The target was a BrnT family toxin.

Target sequence: MFHTLRWRQDRIAHIEQKHGVTQEEVEEAVFNDPYAILLRGPRSESRHDSYIYYLLGRTTGGRYLTVVLLDLGGGAALPVTARDMSQKERRQYKRRRK

Starting minibinder sequence: MPQADIYLELDDQGRPILVVRKAAPELSPEGRERFRQLVARLDGVPPAELAAKIARINAEFAAFSERYLARERRRRQ

This is the structural model for those sequences.
Amino acid sequence: MFHTLRWRQDRIAHIEQKHGVTQEEVEEAVFNDPYAILLRGPRSESRHDSYIYYLLGRTTGGRYLTVVLLDLGGGAALPVTARDMSQKERRQYKRRRK
Amino acid sequence: MPQADIYLELDDQGRPILVVRKAAPELSPEGRERFRQLVARLDGVPPAELAAKIARINAEFAAFSERYLARERRRRQ
């Protein structure tokens, strides 16, 4: 699991404006959910030898989020976007918790 | 000295980046609003002045965080 988030301000604004997800909610899903699922996605176009990750995690308030993270190395990631989980993703998450 | 758990720095393009470590304590609504207010002071700041403004914001937020954490310890005891 990632232990550091590096936020660009435009990503914070994008996530809140487009998806109604706060910076705090993303941090909760990434850091505070012991049952979060980290799925490796495609290789990053912008970073050499780096991958995009999809984190399925739940906020303290119970919200189910999918967080898109760019792996920056050294256990750090940049949140690219975040949204509510799809029904399929929620089923995947709930099945794994059990 | 250990690096702060929440701070600002500049990326390789000179943009402000917020760094948040997992060890950072959960910020109260008061703490999040304080940090947002400090970061808003970067609006319109010329690139040549960003590093100095960021250093000041980091110091101010570190001082705020120290006071907040001390209050939380006392409240929980």
């Amino acid at each position: 699991m990632f232990h550091t988030l590096r936020w660009r301000q435009d990503r914070i604004a994008h996530i809140e404006q487009k998806h109604g997800v706060t910076q705090e909610e993303v941090e909760e899903a990434v850091f505070n959910d012991p049952y979060a699922i980290l799925l490796r996605g495609p290789r990053s176009e912008s970073r050499h030898d780096s991958y995009i990750y999809y984190l399925l995690g739940r906020t303290t308030g119970g919200r189910y989020l999918t967080v898109v993270l760019l792996d920056l190395g050294g256990g750090a990631a940049l949140p690219v976007t975040a949204r509510d989980m799809s029904q399929k993703e929620r089923r995947q998450y709930k099945r794994r918790r059990k | 000295m250990p690096q702060a758990d929440i701070y600002l720095e500049l990326d390789d393009q000179g943009r402000p980046i917020l760094v948040v470590r997992k060890a950072a304590p959960e910020l109260s609504p008061e703490g999040r609003e304080r940090f947002r207010q400090l970061v808003a002071r970067l609006d319109g700041v010329p690139p040549a002045e960003l590093a100095a403004k960021i250093a000041r914001i980091n110091a101010e937020f570190a001082a705020f965080s120290e006071r907040y954490l001390a209050r939380e310890r006392r409240r929980r005891q």

All structures and outcomes described here were computed from predicted models of the binding interface, not measured.

The first mutant changed P to L at position 25, in the binder's first helix, where the proline had no steady contact with the target. According to the structural model, the swap greatly increased binding. The leucine packed against the target's E27, E28, F31 and N32, while the binder's V20 gained contact with target W7 and its K22 stopped packing against target H3. A larger hydrophobic side chain probably covered a surface that proline had left exposed. This mutant became the parent sequence.

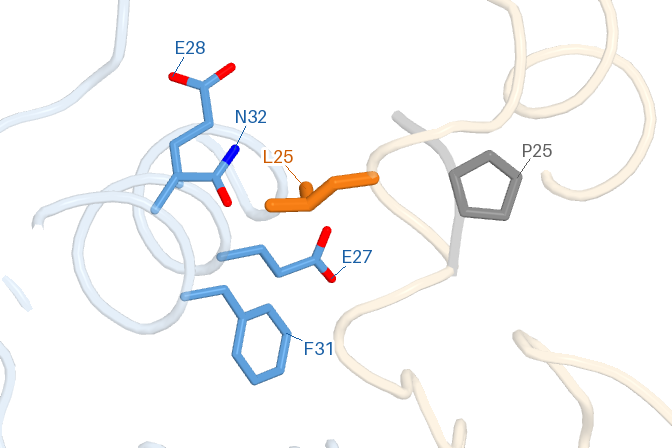
P to L at position 25, with the old side chain in gray, the new one in orange and target E27, E28, F31 and N32 in blue. The close-ups each come from a single predicted structure, whose polar contacts are dashed; the discussion ignores those that don't recur across predictions.

In the binder's second helix, R32 lay against target E24 and formed salt bridges with E24 and E27. When R to H at position 32 was put into the binder, predicted affinity fell. Histidine made no steady contact, and although binder K22 regained its packing on target H3, V20 lost target W7 and L25 lost target E27 and E28. Either the missing salt bridges or the disturbed packing nearby could have been responsible. The parent sequence was kept.

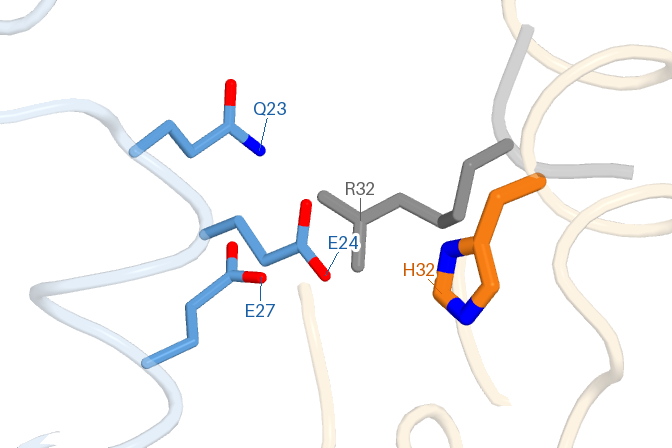
R to H at position 32, beside target Q23, E24 and E27.

The next mutant combined R to W at position 15 with V to Q at position 20, both in the binder's second strand. R15 had been near the like-charged target R8, while V20 had shared a backbone hydrogen bond with target L5 and packed against W7 and E27. With these swaps, the modelled complex seemed much more loosely bound, and neither was retained. W15 only grazed R8. Q20 kept the backbone bond and hydrogen-bonded to E27 but lost W7, and binder L25 lost target E28. A polar amide may have suited this site poorly, though the two swaps were not separated.

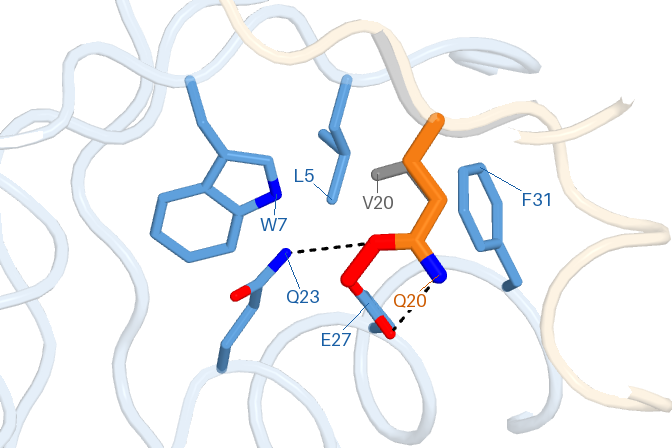
V to Q at position 20, among target L5, W7, Q23, E27 and F31.

R to P at position 36 replaced a second-helix arginine that formed a salt bridge with target E24. The mutant was predicted to show far weaker binding than the parent sequence and was dropped. Proline had no steady target contact, binder R32 lost its bridge to target E27, and L25 lost target E28. Because proline lacks the amide hydrogen needed for helical hydrogen bonding, it probably distorted the helix as well as removing a charge.

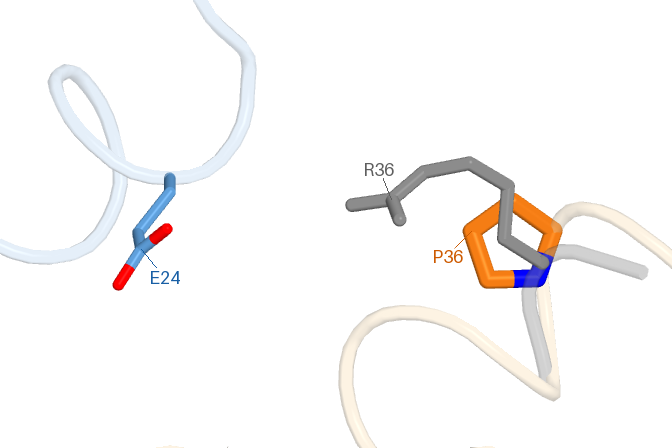
R to P at position 36, with target E24.

Farther along that helix, V to A at position 39 shortened a side chain that only brushed the target's Q9. Set against the parent sequence, the mutant was about equal in computed binding. Alanine made no steady contact, but the valine had apparently contributed little to begin with. The swap was not carried forward.

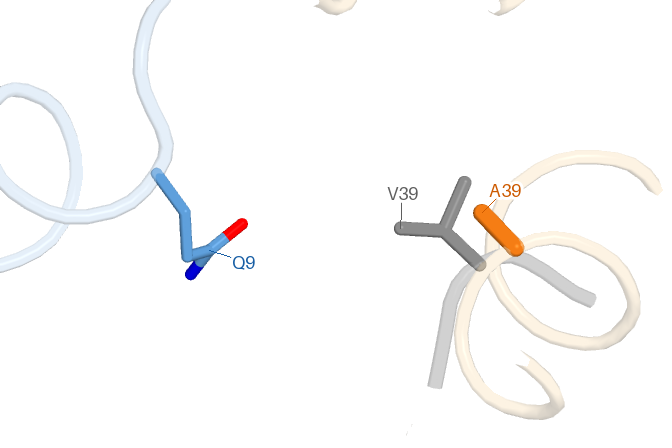
V to A at position 39, with target Q9.

In the binder's first helix, K22 made a backbone hydrogen bond with target H3 and rested against F31. According to the model, K to L at position 22 sharply decreased binding, so lysine stayed. Leucine preserved both interactions and added packing against H3, which left the loss unexplained by the contacts.

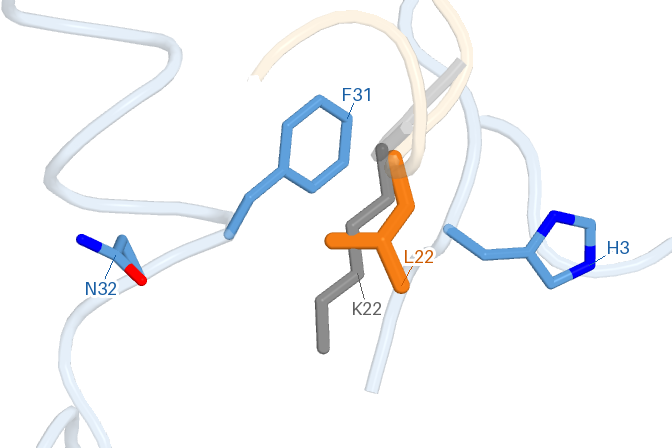
K to L at position 22, near target H3, F31 and N32.

V to G at position 20 removed the side chain that touched target W7 and E27. With glycine in the binder, predicted affinity fell steeply, and the parent sequence was retained. Only the backbone bond to target L5 survived at this position. Elsewhere, binder K22 lost its backbone bond to target H3, L25 its contact with target N32, and R32 its bridge to target E24. Valine is nonpolar and branched close to the backbone, which favors a strand. It probably both filled the site and steadied its neighbors, a combination that neither glycine nor glutamine offered.

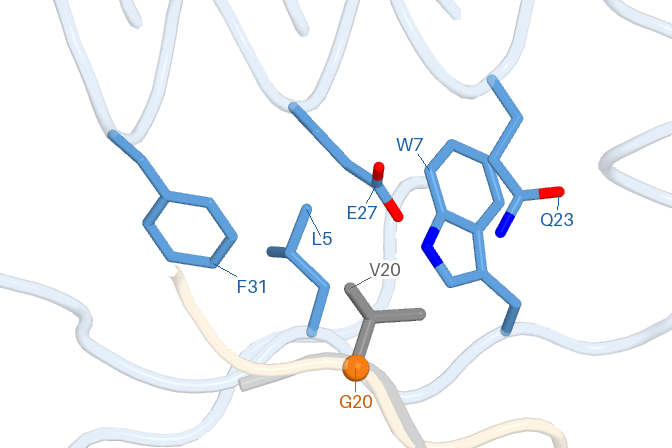
V to G at position 20, among target L5, W7, Q23, E27 and F31.

K to Y at position 22 put an aromatic ring in place of the lysine that contacted target H3 and F31. With this swap, the predicted complex seemed more loosely bound, and the mutant was set aside. Like leucine, tyrosine held the backbone bond and packed against both residues. The contacts again gave no reason, although the two results suggested that this position disfavored bulky hydrophobic groups.

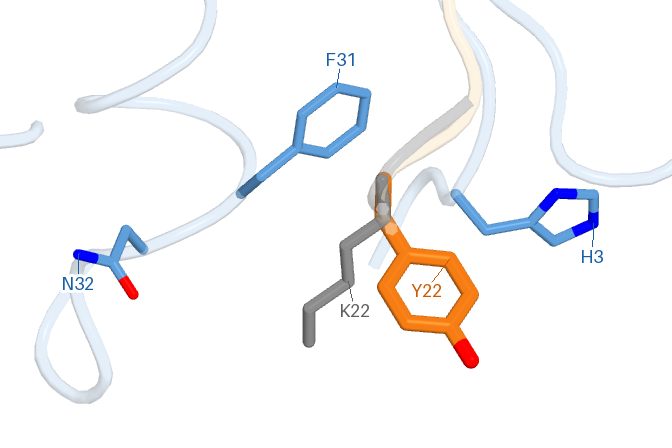
K to Y at position 22, near target H3, F31 and N32.

Another mutant paired V to Y at position 19 with R to H at position 36. V19, in the second strand, had packed against target R6, and R36 had bridged to target E24. The mutant was expected to bind far more weakly than the parent sequence and was not kept. Y19 packed against R6 and hydrogen-bonded to it, but binder E9 lost its salt bridge to that arginine, and H36 scarcely reached target Q23 and E24. Loss of the R36 bridge was a plausible cause, shared with the proline mutant, but the tyrosine could also have contributed.

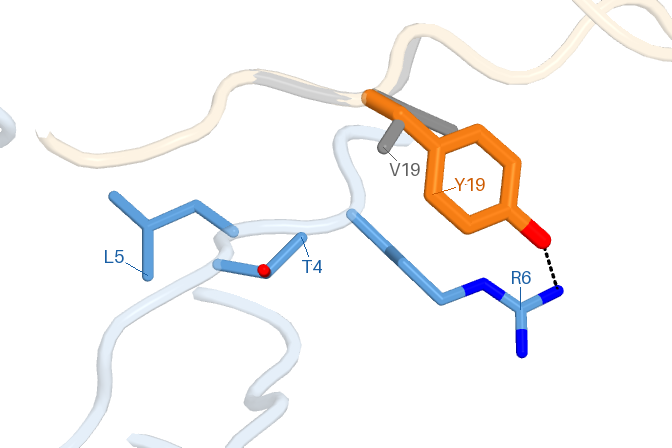
V to Y at position 19, alongside target T4, L5 and R6.

R to A at position 15 came together with L to I at position 18. In the second strand, R15 had been close to target R8, while L18 had packed against target W7 and formed a backbone hydrogen bond with it. Compared with the parent sequence, the mutant was superior in predicted binding. A15 had no steady contact, and I18 kept the backbone bond without the packing. Relief of charge repulsion, isoleucine's preference for strands, or both may have helped. Both swaps passed into the new parent sequence.

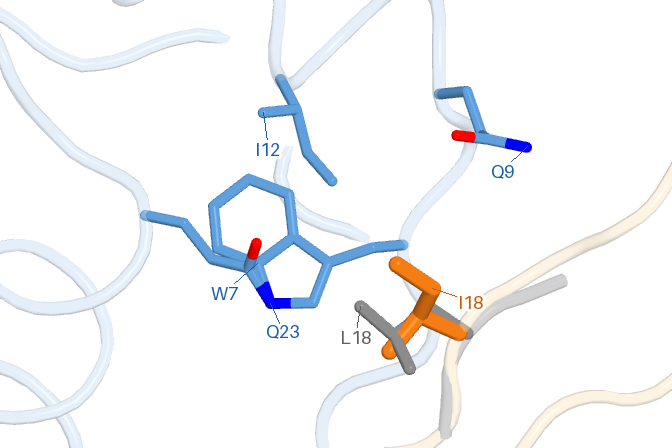
L to I at position 18, with target W7, Q9, I12 and Q23.

S to G at position 28 altered a binder loop residue with no steady target contact. According to the structural model, the swap increased binding. Glycine made no contact either, and binder L25 ceased to touch target E28, so the contacts did not account for the gain. Glycine may have let the loop adopt a less strained backbone conformation. This mutant became the parent sequence.

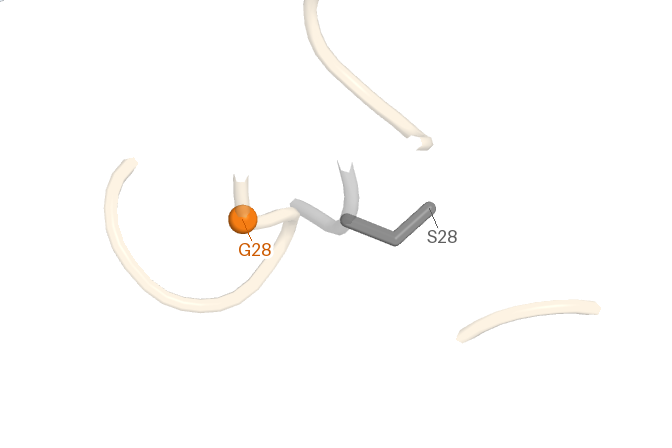
S to G at position 28, with no target residue close enough to be drawn.

K to N at position 22 and L to E at position 25 were then made together. The lysine had contacted target H3 and F31, and the leucine had covered target E27, F31 and N32. When both swaps were put into the binder, computed affinity fell, and neither was adopted. N22 kept the backbone bond and packed against H3 and F31, whereas E25 traded all of the leucine's packing for a hydrogen bond to N32. Losing that cover and bringing a negative charge near target glutamates probably hurt, though the asparagine may have shared the blame.

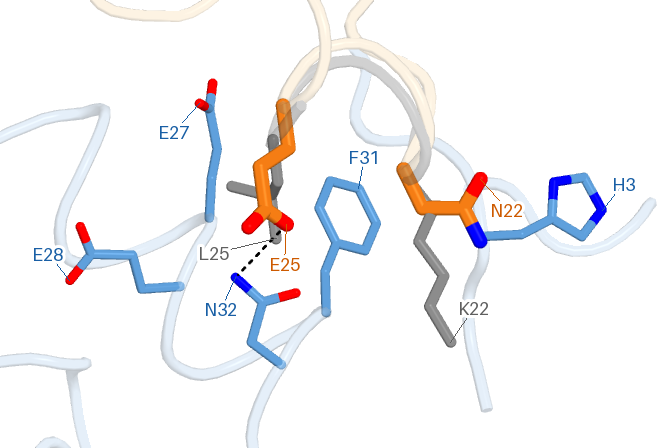
K to N at position 22 and L to E at position 25, with target H3, E27, E28, F31 and N32.

R to K at position 21 changed a second-strand residue that only skimmed target H3, T4 and F31. The mutant was predicted to bind on par with the parent sequence, which stayed in place. Lysine made the same faint contacts and carried the same charge, so the interface presumably changed little.

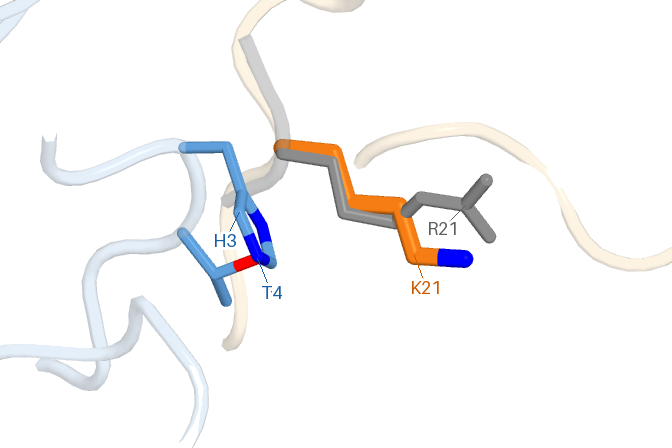
R to K at position 21, beside target H3 and T4.

I to V at position 17 trimmed a second-strand side chain that lay against target R6, W7 and R8. Set against the parent sequence, the mutant was essentially indistinguishable in modelled binding. Valine lost R6 but still touched W7 and R8, suggesting that a smaller branched side chain was sufficient. Isoleucine was retained.

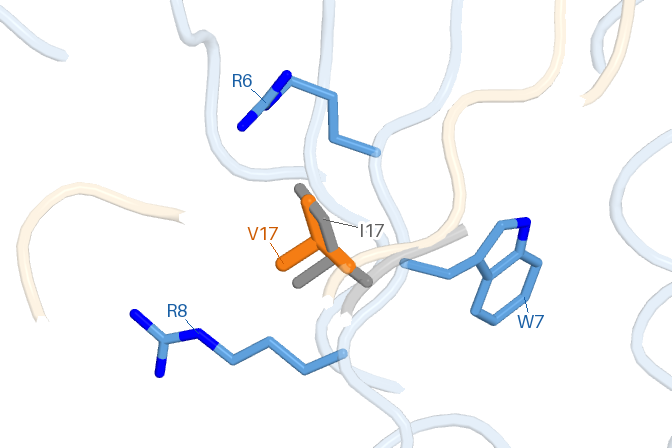
I to V at position 17, against target R6, W7 and R8.

In the binder's first strand, E9 formed a salt bridge with target R6. According to the model, E to Q at position 9 left binding largely unaffected. Glutamine hydrogen-bonded to R6 instead, so either that bond compensated or the bridge had been worth little. The parent sequence was unchanged.

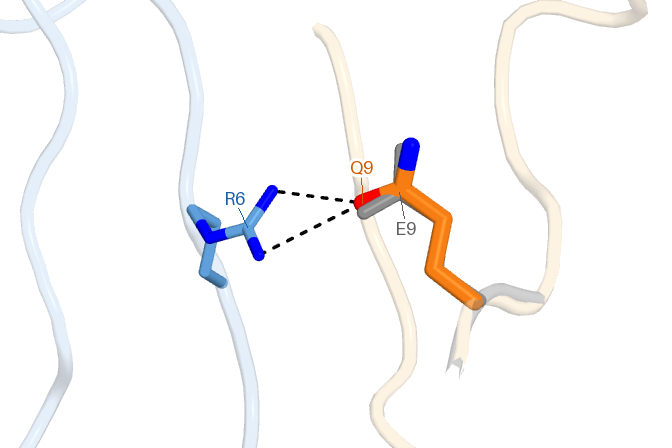
E to Q at position 9, with target R6.

E to K at position 9 reversed the charge of the same partner of target R6. With lysine in the binder, predicted affinity held. The swap placed like charges close together, while binder L25 regained contact with target E28. Since negative, neutral and positive residues fared alike, this bridge was probably dispensable, as salt bridges exposed to water often are. Glutamate remained in the parent sequence.

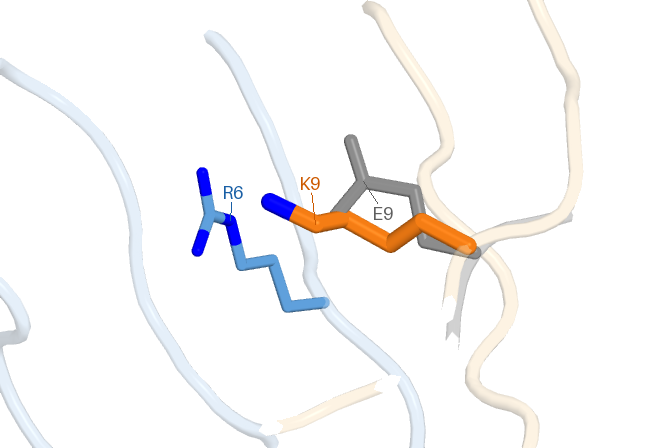
E to K at position 9, with target R6.

R to A at position 32 shortened the arginine that packed against target E24 and bridged to E24 and E27. With alanine, the modelled complex seemed about as tightly bound, and the swap was not taken up. A32 still touched E24 but formed neither bridge. The earlier decline with histidine therefore probably reflected poor fit more than lost charge, although the parent sequence had changed in between.

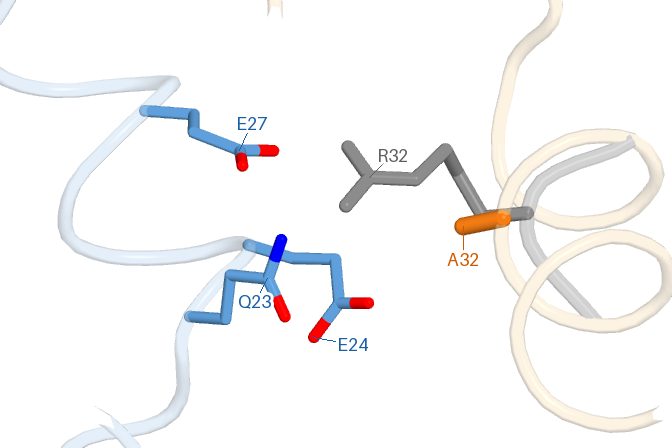
R to A at position 32, beside target Q23, E24 and E27.

V to W at position 19 was combined with K to S at position 22. The valine had touched target R6, and the lysine target H3 and F31. The mutant was expected to bind about as well as the parent sequence, which was kept. W19 packed against target T4 and R6, and S22 held the backbone bond to H3 while touching H3 and F31. Binder V20 and L25 gained target W7 and E28, respectively, while E9 lost its bridge to target R6 and I17 lost target W7. Both swaps may have been tolerated, or a gain from one may have offset a loss from the other.

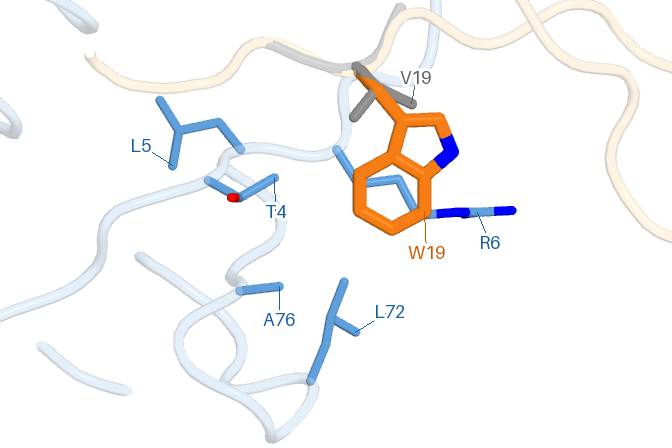
V to W at position 19, with target T4, L5, R6, L72 and A76.

The best design overall carried P to L at position 25, R to A at position 15, L to I at position 18 and S to G at position 28. It was predicted to bind far better than the starting sequence, and its interface was modelled with confidence.

Final sequence: MPQADIYLELDDQGAPIIVVRKAALELGPEGRERFRQLVARLDGVPPAELAAKIARINAEFAAFSERYLARERRRRQ

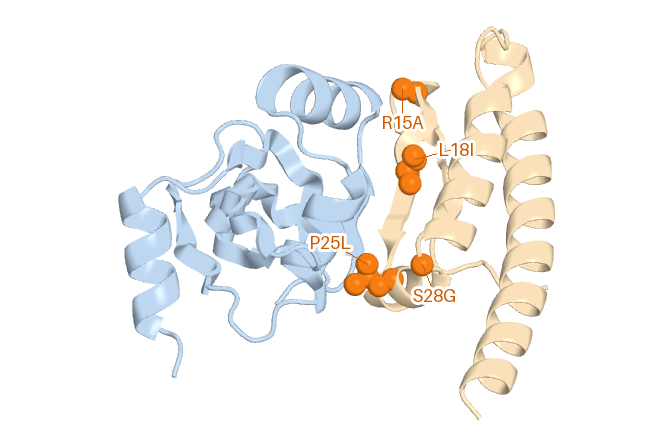
The whole final complex, with the target in pale blue, the binder in pale orange and the side chains that differ from the start as orange spheres.

The predictions favored a binder whose backbone paired with the target's, through hydrogen bonds from positions 18, 20 and 22 to target W7, L5 and H3. The clearest side-chain preferences were for a compact, branched valine at position 20, against target E27, and a hydrophobic leucine at position 25, over target E27, F31 and N32. Lysine was favored at position 22, though serine was tolerated in a double mutant. Arginine at position 36, facing target E24, was also preferred, although no swap tested its charge alone. Glycine suited the loop at position 28, and alanine at 15 with isoleucine at 18 helped as a pair.

The models were tolerant of conservative swaps at positions 17 and 21, alanine at 32 or 39, and either charge at 9, so a visible salt bridge did not always add to predicted affinity. They disfavored glycine at 20, leucine or tyrosine at 22, proline at 25 or 36, and histidine at 32. On the less direct evidence of double mutants, they also argued against glutamine at 20, glutamate at 25 and histidine at 36.